The target is a CdiI immunity protein domain-containing protein from Methylocystis, possibly just one domain of it. Its binding site spans helices and loops, mixing charged side chains with hydrophobic ones.

Target sequence: MKVPDALYEMCGWFDLELEENIPEGSDDISYAIGHLSEDEKGIVKDFLTEILTGDPSDKELEAVWFDGGARVGFADQQHYRVYLEEIWRRLKAEGSSQGE

The starting binder is an antibody Fv: VH: QVQLQQSGPEDVKPGASVKISCKASGYSISDDFYLWNWVKQSPGKGLEWLAHIDQRGNTYYNPSLKSRATLTVDKSSSTVYLELRSLTSEDSSVYYCARSGNPADDDYGTYWGQGTTVTVSS VL: DIVMTQTPSSLPVSLGDQASISCRSSQSPARKNMIPLLEWYLQKPGQSPKLLIYKVSNRASGVPDRFSGSGSGTDFTLKISRVEAEDLGIYYCFQSSKRPSTFGAGTKLELK

Predicted starting complex, target first:
């Protein structure tokens, strides 16, 4: 599956070293998103909007995760959806708080 | 069937550089995510992972290479390259390329080239 | 770096024996509630390595069901229920969850 470069920039942070780098008071999702520019956040948000509103299977979302270059996987295939939906929710929320 | 064909053996002097090719057939390098790895095996020793490159050209190098290596990918020829510089006798080894599977694939497989012997002698 | 320690270094067997090879990682190659990207390879003399097991316990295509992988945390095992002559060679465990990716030192499965 072709994924945008901005997704690749974000997903590559999900590796074993991630927990060692997370600042106090933050979490893995905020840390990974925080490496993106505002333009890149918009690209990821738009991509996730298209995918997540398209009635995707859990297997399709696993493919998004790994095609994005993530280095860790979940034992439960449903967790890829949990992570991608939460990333999407946070990116949508950021756009609202920044106006327009 | 994916098959990887590497370039032939290299006999070189200390301080030289080599560039090893790894050509894929049965698969064209595309937008699909796969890691193309390089692995070293010294005579009578185990395997050492050196580096990988993806289809976009993003790389990661083992620090043991001490910045002496460069990986490149040519999508038009479906070929991955390893360049090693400033060779010493400790670089005399067999070098393998290997395409890792995508963990999301139903038919996960890792495909290996036949290996390229590099001999560094004065 | 994650160090992968294999035991034993040499495993003499008779054909038909059960065989068990251990791989211990210096730290878990997985986050909590995740599956490590842990693989097992067989390398026969003069050949490239061949994938046997991926994601701890999944057999690669064409690998006989006498091969099984298991493990969690830092302890991983490859088992062969009945060793055949084609199984002889050097076995490597390999993790790619943390860069640099690392191999174990190998276990030579050989005839007594």
């Amino acid at each position: 599956m072709k994924v945008p470069d901005a997704l690749y920039e974000m997903c590559g942070w999900f590796d074993l070293e991630l927990e060692e780098n997370i600042p106090e008071g933050s979490d893995d999702i905020s840390y990974a998103i925080g490496h993106l520019s505002e333009d890149e956040k918009g690209i990821v948000k738009d991509f996730l909007t298209e995918i997540l509103t398209g009635d995707p299977s859990d297997k399709e979302l696993e493919a998004v995760w790994f095609d994005g270059g993530a280095r860790v996987g979940f034992a439960d295939q449903q967790h890829y959806r949990v992570y991608l939906e939460e990333i999407w929710r946070r990116l949508k929320a950021e756009g609202s708080s920044q106006g327009e | 069937q994916v098959q990887l064909q590497q370039s032939g053996p290299e006999d070189v002097k200390p301080g030289a550089s080599v560039k090893i090719s790894c050509k894929a057939s049965g698969y064209s390098i595309s937008d699909d995510f796969y890691l193309w790895n390089w692995v070293k095996q010294s005579p009578g020793k185990g395997l050492e992972w050196l580096a990988h490159i993806d289809q976009r050209g993003n790389t990661y190098y083992n620090p043991s290479l001490k910045s002496r290596a460069t990986l490149t990918v040519d999508k038009s020829s479906s070929t991955v390259y390893l360049e090693l510089r400033s060779l010493t006798s400790e670089d005399s080894s067999v070098y393998y390329c290997a395409r890792s599977g995508n963990p999301a694939d139903d038919d996960y497989g890792t495909y290996w080239g036949q290996g390229t012997t590099v001999t560094v002698s004065s | 770096d994650i160090v992968m320690t294999q035991t034993p270094s040499s495993l003499p067997v008779s054909l038909g024996d059960q065989a068990s090879i251990s791989c211990r990682s210096s730290q878990s190659p997985a986050r909590k509630n995740m599956i490590p990207l842990l693989e097992w390879y067989l390398q026969k003399p003069g050949q490239s390595p061949k994938l046997l097991i991926y994601k701890v316990s999944n057999r690669a295509s064409g690998v006989p069901d006498r091969f099984s992988g298991s493990g969690s945390g830092t302890d991983f095992t490859l088992k062969i229920s009945r060793v055949e002559a084609e199984d002889l060679g050097i076995y490597y465990c390999f993790q790619s969850s943390k860069r640099p990716s690392t191999f174990g030192a190998g276990t030579k499965l050989e005839l007594k």

All structures and outcomes here are a model's predictions, plausible but untested by experiment. Numbering is sequential along each chain. Binder residues are marked heavy or light, and unmarked residues are the target's. Each step edits the best design so far and is carried forward only if it improves on it.

Step 1. Heavy Phe33, in CDR-H1, packs against Tyr8, Asp67 and Gly69, while heavy Asn102, in CDR-H3, hydrogen-bonds to Asp67. Does heavy Phe33Tyr/Asn102Tyr leave binding unchanged?

Prediction: No, binding goes down. No reliable pose emerges. Added bulk near Asp67 may be responsible, but neither edit is isolated.

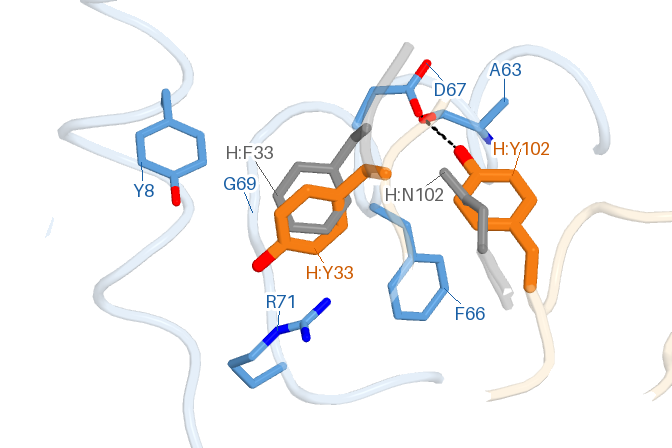
Heavy Phe33Tyr/Asn102Tyr near Tyr8, Asp67 and Gly69, with old side chains gray, new ones orange and target residues blue. The close-ups each come from a single predicted structure, whose polar contacts are dashed; a bond that most other predictions lack is treated as absent in the text.

Step 2. The same two residues, both touching Asp67, change in heavy Phe33Trp/Asn102Gln. Is this variant a stronger or weaker binder than the best design so far?

Prediction: Weaker. Its placement is again uncertain. Glutamine keeps the amide but lengthens it, and tryptophan enlarges the ring, so fit may matter as much as chemical class.

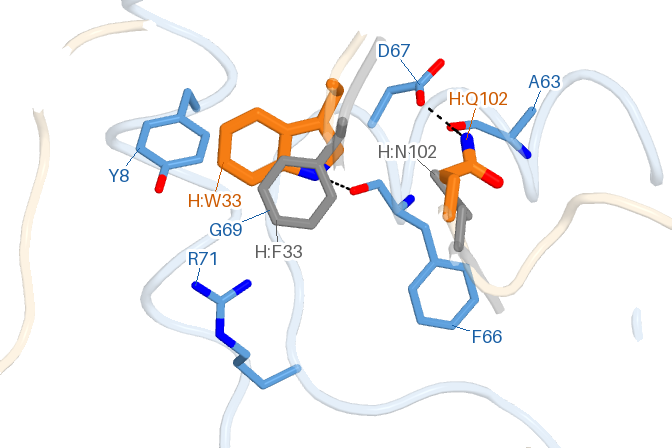
Heavy Phe33Trp/Asn102Gln near Tyr8, Asp67 and Gly69.

Step 3. Light Arg31, in CDR-L1, touches Leu16 and forms salt bridges with Glu19 and Asp28. Light Ser97, in CDR-L3, grazes Asp15, Leu16 and Arg71. Is light Arg31Lys/Ser97Ala affinity-enhancing, affinity-reducing or affinity-neutral?

Prediction: Affinity-enhancing, and both edits are kept. The lysine rests against Leu16 and Glu19 without either salt bridge, while the alanine packs against Leu16. A small nonpolar group beside that leucine plausibly outweighs the lost charge pairs.

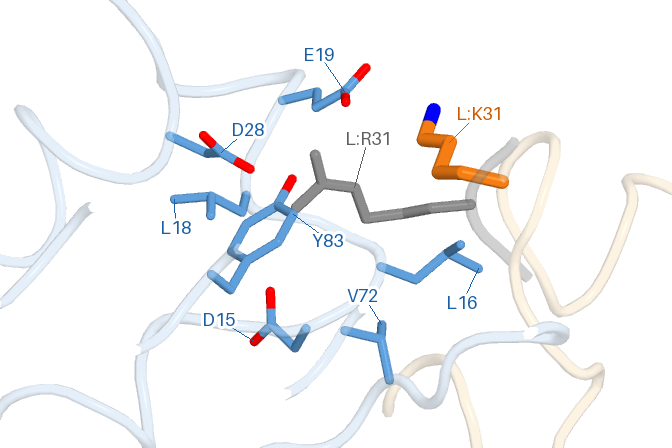
Light Arg31Lys near Leu16, Glu19 and Asp28.

Step 4. Heavy Asp106, in CDR-H3, pairs with Lys59, and light Pro29, in CDR-L1, brushes Leu16. Would heavy Asp106Glu with light Pro29Ile outcompete the best design so far?

Prediction: No, plausibly it would lose. The glutamate keeps the salt bridge and adds packing with Lys59, but the isoleucine gets no better hold on Leu16. Light Ile35 loses packing with Gly73, perhaps because the proline was shaping their loop.

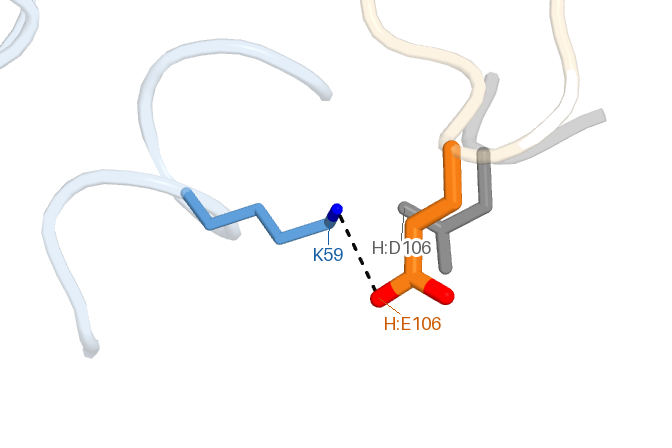
Heavy Asp106Glu beside Lys59.

Step 5. Heavy Asp31, in CDR-H1, pairs with Lys2. Heavy Arg56, in CDR-H2, pairs with Asp5, hydrogen-bonds to the Val3 backbone and touches Tyr8. Is heavy Asp31Asn/Arg56Tyr an improvement or a regression in binding?

Prediction: A large regression, with no dependable pose. Both replacements are neutral, so the likely cost is two salt bridges to the target's N-terminal stretch.

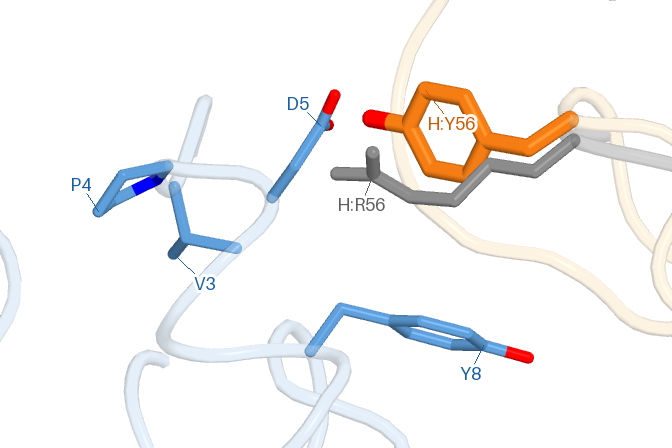
Heavy Arg56Tyr near Val3, Asp5 and Tyr8.

Step 6. Light Met34, in CDR-L1, lies against Val72 and Phe74. Light Arg99, in CDR-L3, pairs with Asp15 but sits near the like-charged Arg71. Does light Met34Gln/Arg99Asp leave binding unchanged?

Prediction: Yes, about unchanged, so the edits are not kept. The glutamine, similar in length to methionine, preserves both contacts. The aspartate pairs with Arg71, apparently trading one salt bridge for another.

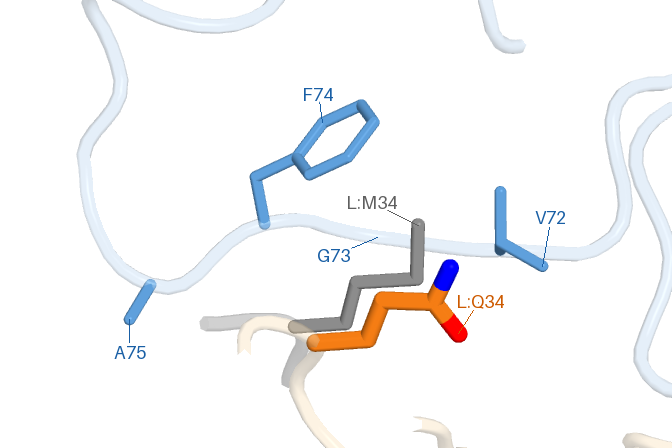
Light Met34Gln beside Val72 and Phe74.

Step 7. Heavy Asn102 hydrogen-bonds to Asp67, and light Ser28, in CDR-L1, skims Leu16. Does heavy Asn102Ser with light Ser28Pro give a stronger or weaker binder?

Prediction: Weaker. The serine keeps the hydrogen bond and the proline still only skims Leu16. However, heavy Phe33 slips from Tyr8 and Gly69, and light Lys31 from Leu16, suggesting an indirect cost.

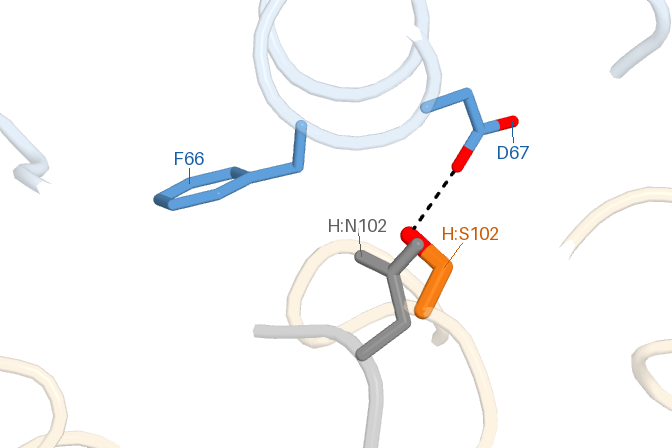
Heavy Asn102Ser near Phe66 and Asp67.

Step 8. Heavy Phe33 contacts Tyr8, Asp67 and Gly69, while heavy Asn58, in CDR-H2, just reaches Tyr8. Categorise heavy Phe33Leu/Asn58Phe: affinity-enhancing, affinity-reducing or affinity-neutral.

Prediction: Strongly affinity-reducing, with no trustworthy pose. Larger and smaller replacements for heavy Phe33 have now fared poorly, hinting at a shape preference, though each came with another edit.

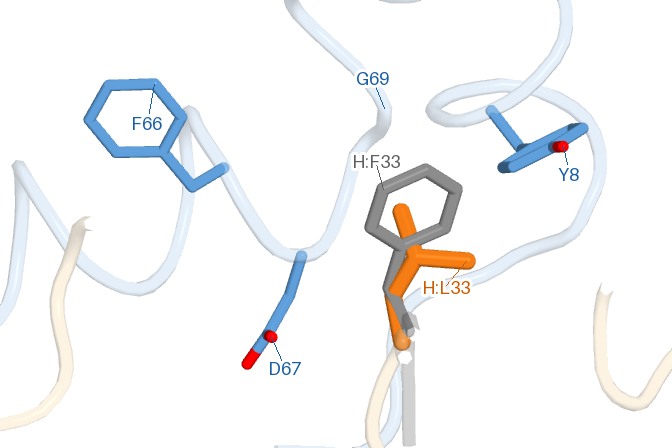
Heavy Phe33Leu near Tyr8, Asp67 and Gly69.

Step 9. Light Ala30, in CDR-L1, grazes Leu16, and light Ser96, in CDR-L3, has no lasting target contact. Would light Ala30Pro/Ser96Gln outcompete the best design so far?

Prediction: Yes, plausibly by a wide margin, and both edits are kept. The proline packs against Glu19, and the glutamine makes a backbone hydrogen bond to Arg71. Heavy Gln55 and heavy Asn102 gain hydrogen bonds to the target's backbone, and light Ile2 reaches Leu16. The heavy Asp31 salt bridge and some heavy Phe33 packing disappear. The pair seems to reseat the binder, perhaps helped by a stiffer CDR-L1.

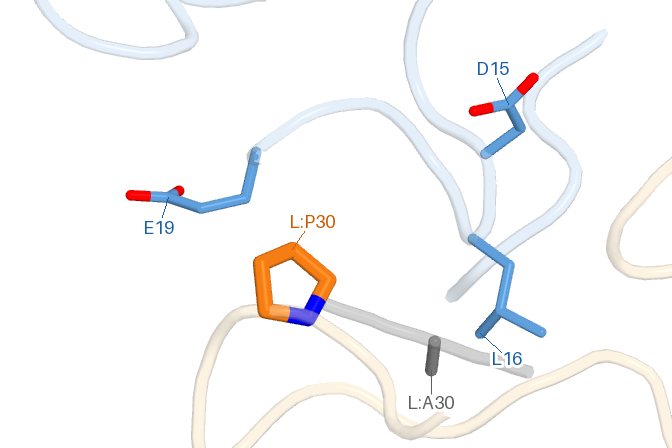
Light Ala30Pro near Leu16 and Glu19, with the old binder laid onto the new pose.

Step 10. Light Ser28 skims Leu16, and light Lys31 now pairs with Asp28. In terms of binding, is light Ser28Gln/Lys31Arg an improvement or a regression?

Prediction: An improvement, and both edits are kept. The glutamine only brushes Leu16 and Glu19. The arginine retains the salt bridge and packs against Asp28 and Tyr83, despite the nearby positive Arg90. Light Pro29 and light Pro30 also gain packing. Arginine was dispensable in step 3, so its broad, flat tip may pay off only in the reseated loop.

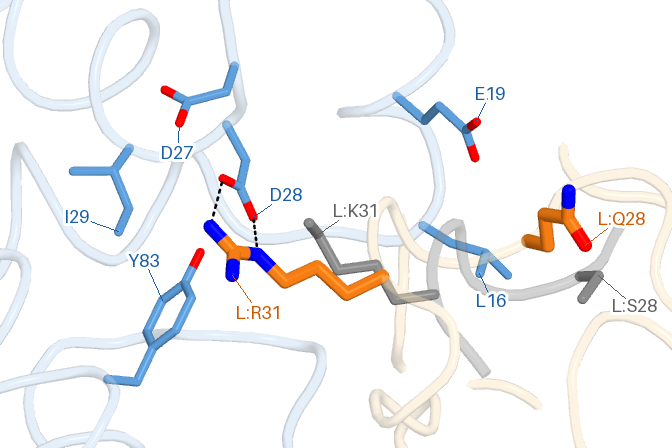
Light Ser28Gln/Lys31Arg near Leu16, Glu19, Asp28 and Tyr83.

Step 11. Heavy Leu35, in CDR-H1, hardly reaches Arg71. Light Asn33, in CDR-L1, touches Phe74 and hydrogen-bonds to His79. Does heavy Leu35Phe with light Asn33Lys leave binding unchanged?

Prediction: No, binding goes down. The phenylalanine adds no firm contact. The lysine touches His79 and bonds backbone to backbone with Ala75, but loses Phe74 and the His79 hydrogen bond, which probably favor the compact amide.

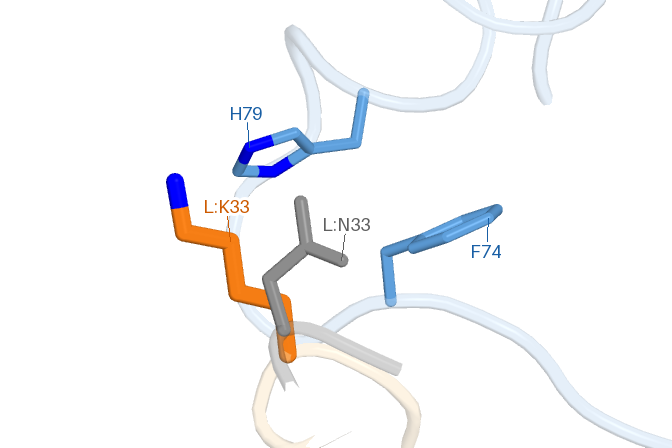
Light Asn33Lys near Phe74 and His79.

Step 12. Heavy Asn58 grazes Tyr8, while light Pro29 now packs against Leu16 and Val72. Does heavy Asn58Phe with light Pro29Phe give a stronger or weaker binder?

Prediction: Much weaker. The heavy-chain ring finds no stable contact, and the light-chain ring keeps only Leu16. Heavy Asp54 also loses its hydrogen bond to Tyr8. Either ring could be disturbing its loop.

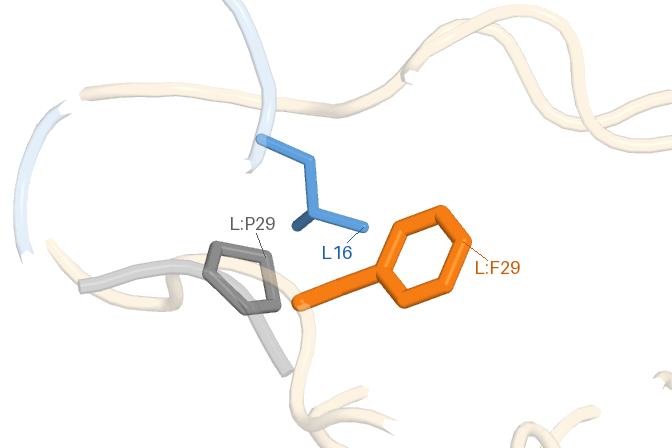
Light Pro29Phe beside Leu16, with the old binder laid onto the new pose.

Step 13. Light Gln27, in CDR-L1, touches Leu16 and hydrogen-bonds to Glu20. Light Ala97 packs against Leu16 and Arg71 and bonds backbone to backbone with Leu16. Is light Gln27Met/Ala97Ile affinity-enhancing, affinity-reducing or affinity-neutral?

Prediction: Strongly affinity-reducing. Both new residues touch Leu16, but both hydrogen bonds and the Arg71 packing vanish. Methionine lacks the amide donor, and branched isoleucine may hold the backbones apart.

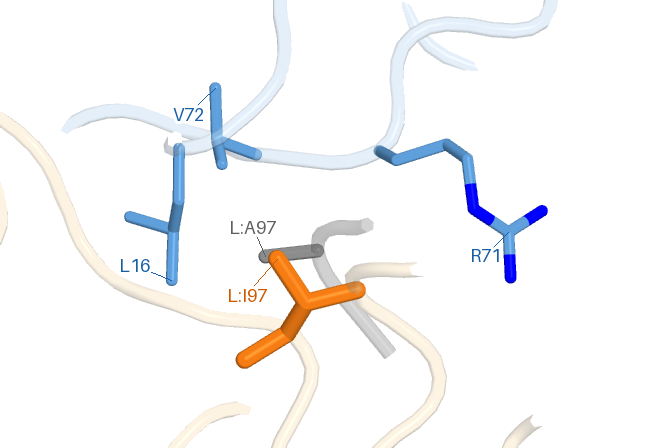
Light Ala97Ile near Leu16, Arg71 and Val72.

Step 14. Heavy Pro103, in CDR-H3, rests on Phe66. Light Ile35, in CDR-L1, packs against Phe74 and Ala75 and bonds backbone to backbone with Gly73. Would heavy Pro103Ala with light Ile35Leu outcompete the best design so far?

Prediction: No, plausibly it would lose badly. The alanine keeps Phe66, and the leucine loses only Phe74. These modest changes hardly explain so large a drop, though removing proline may loosen CDR-H3.

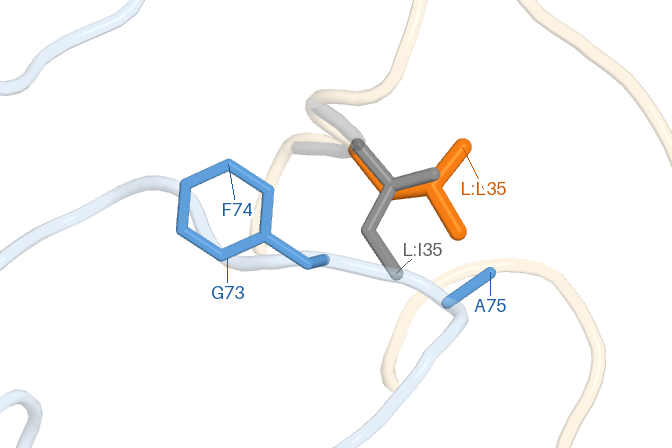
Light Ile35Leu near Gly73, Phe74 and Ala75.

Step 15. Light Arg31 pairs with Asp28 and touches Tyr83, while light Ala97 sits against Leu16 and Arg71. Is light Arg31His/Ala97Leu an improvement or a regression in binding?

Prediction: A large regression. The shorter, mostly neutral histidine gives up Asp28 and Tyr83 for a hydrogen bond to Glu19. The leucine shifts to Val72 and loses the backbone bond to Leu16, again suggesting limited room.

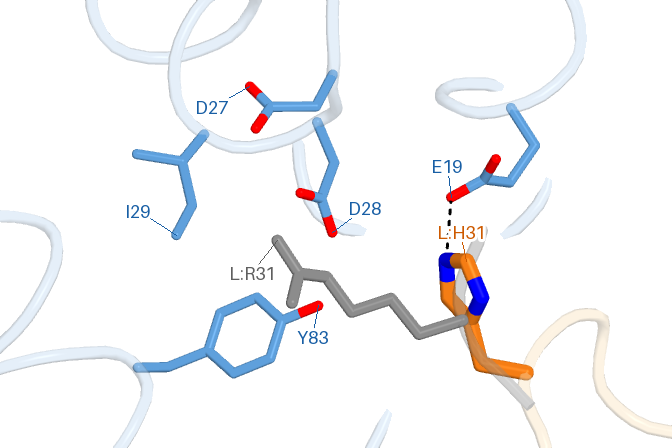
Light Arg31His near Glu19, Asp28 and Tyr83.

Step 16. Light Pro29 touches Leu16 and Val72, and light Met34 now lies against Phe74 and Tyr83. Does light Pro29His/Met34Asn leave binding unchanged?

Prediction: No, binding goes down sharply. The histidine keeps only Leu16, and the asparagine merely brushes Val72, Gly73 and Phe74. Since glutamine held its contacts in step 6, asparagine may be too short, with the missing proline adding to the cost.

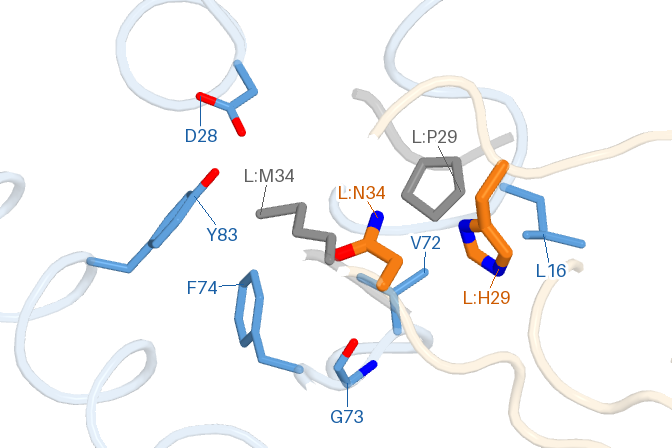
Light Pro29His/Met34Asn near Leu16, Val72, Phe74 and Tyr83.

Step 17. Light Asn33 engages Phe74 and His79, and light Ala97 engages Leu16 and Arg71. Is light Asn33Thr/Ala97Glu a stronger or weaker binder than the best design so far?

Prediction: Much weaker. The threonine touches His79 without the hydrogen bond and loses Phe74. The glutamate keeps alanine's contacts and adds Val72, but forms no salt bridge with Arg71. Confining an unpaired charge beside hydrophobic residues is probably costly.

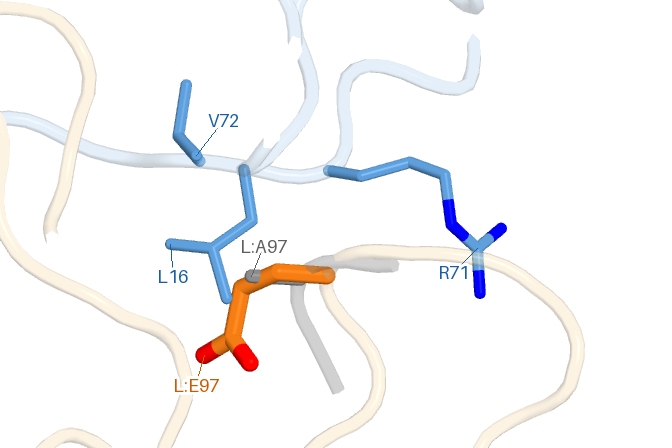
Light Ala97Glu near Leu16, Arg71 and Val72.

Step 18. Heavy Leu35 grazes Arg71, and light Lys55, in CDR-L2, pairs with Glu62. Categorise heavy Leu35Glu with light Lys55Tyr: affinity-enhancing, affinity-reducing or affinity-neutral.

Prediction: Affinity-reducing. The glutamate pairs with Arg71, and the tyrosine packs against Phe66 and Gly73 while hydrogen-bonding to Tyr80 and the Phe74 backbone. These gains leave the result unexplained, unless they fail to repay the lost Glu62 salt bridge and the cost of stripping water from the glutamate.

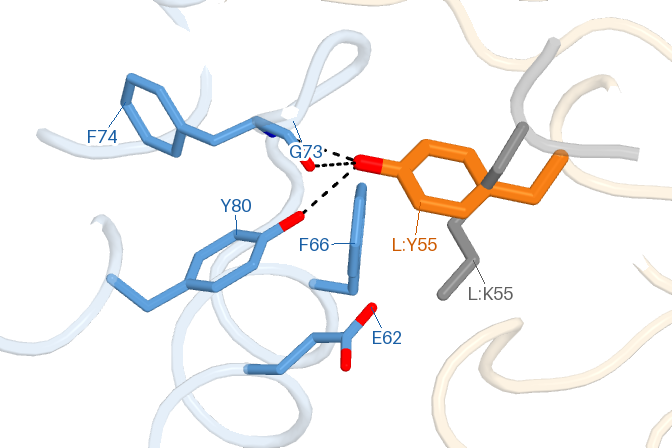
Light Lys55Tyr near Glu62, Phe66, Gly73, Phe74 and Tyr80.

The best design overall comes from step 10 and carries light Ser28Gln/Ala30Pro/Ser96Gln/Ser97Ala, with light Arg31 restored. It is predicted to bind far better than the start, with a confidently modelled interface.

Final sequence: VH: QVQLQQSGPEDVKPGASVKISCKASGYSISDDFYLWNWVKQSPGKGLEWLAHIDQRGNTYYNPSLKSRATLTVDKSSSTVYLELRSLTSEDSSVYYCARSGNPADDDYGTYWGQGTTVTVSS VL: DIVMTQTPSSLPVSLGDQASISCRSSQQPPRKNMIPLLEWYLQKPGQSPKLLIYKVSNRASGVPDRFSGSGSGTDFTLKISRVEAEDLGIYYCFQQAKRPSTFGAGTKLELK

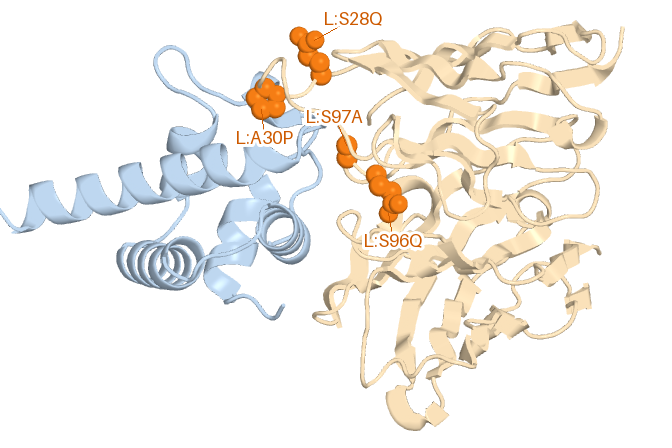
The whole final complex, with the target pale blue, the binder pale orange and side chains that differ from the start as orange spheres.

Although edits were always paired, the predictions favor a close light-chain fit around Leu16 and the Arg71 to Ala75 loop. That means small light Ala97, rigid light Pro29 and Pro30, branched light Ile35, a long side chain at light 34, and the backbone bond from light Gln96 to Arg71. Amides at light 27 and 33 suit Glu20 and His79, and positive side chains at light 31 and 55 suit Asp28 and Glu62.

On the heavy chain, they favor keeping Phe33, with heavy Arg56 facing Asp5, heavy Asp54 facing Tyr8, heavy Asn102 facing Asp67, heavy Pro103 on Phe66 and heavy Asp106 facing Lys59. They disfavor bulk or charge at light 97, replacing light Pro29, adding rings at heavy 35 or 58, and giving up established salt bridges merely to gain contacts.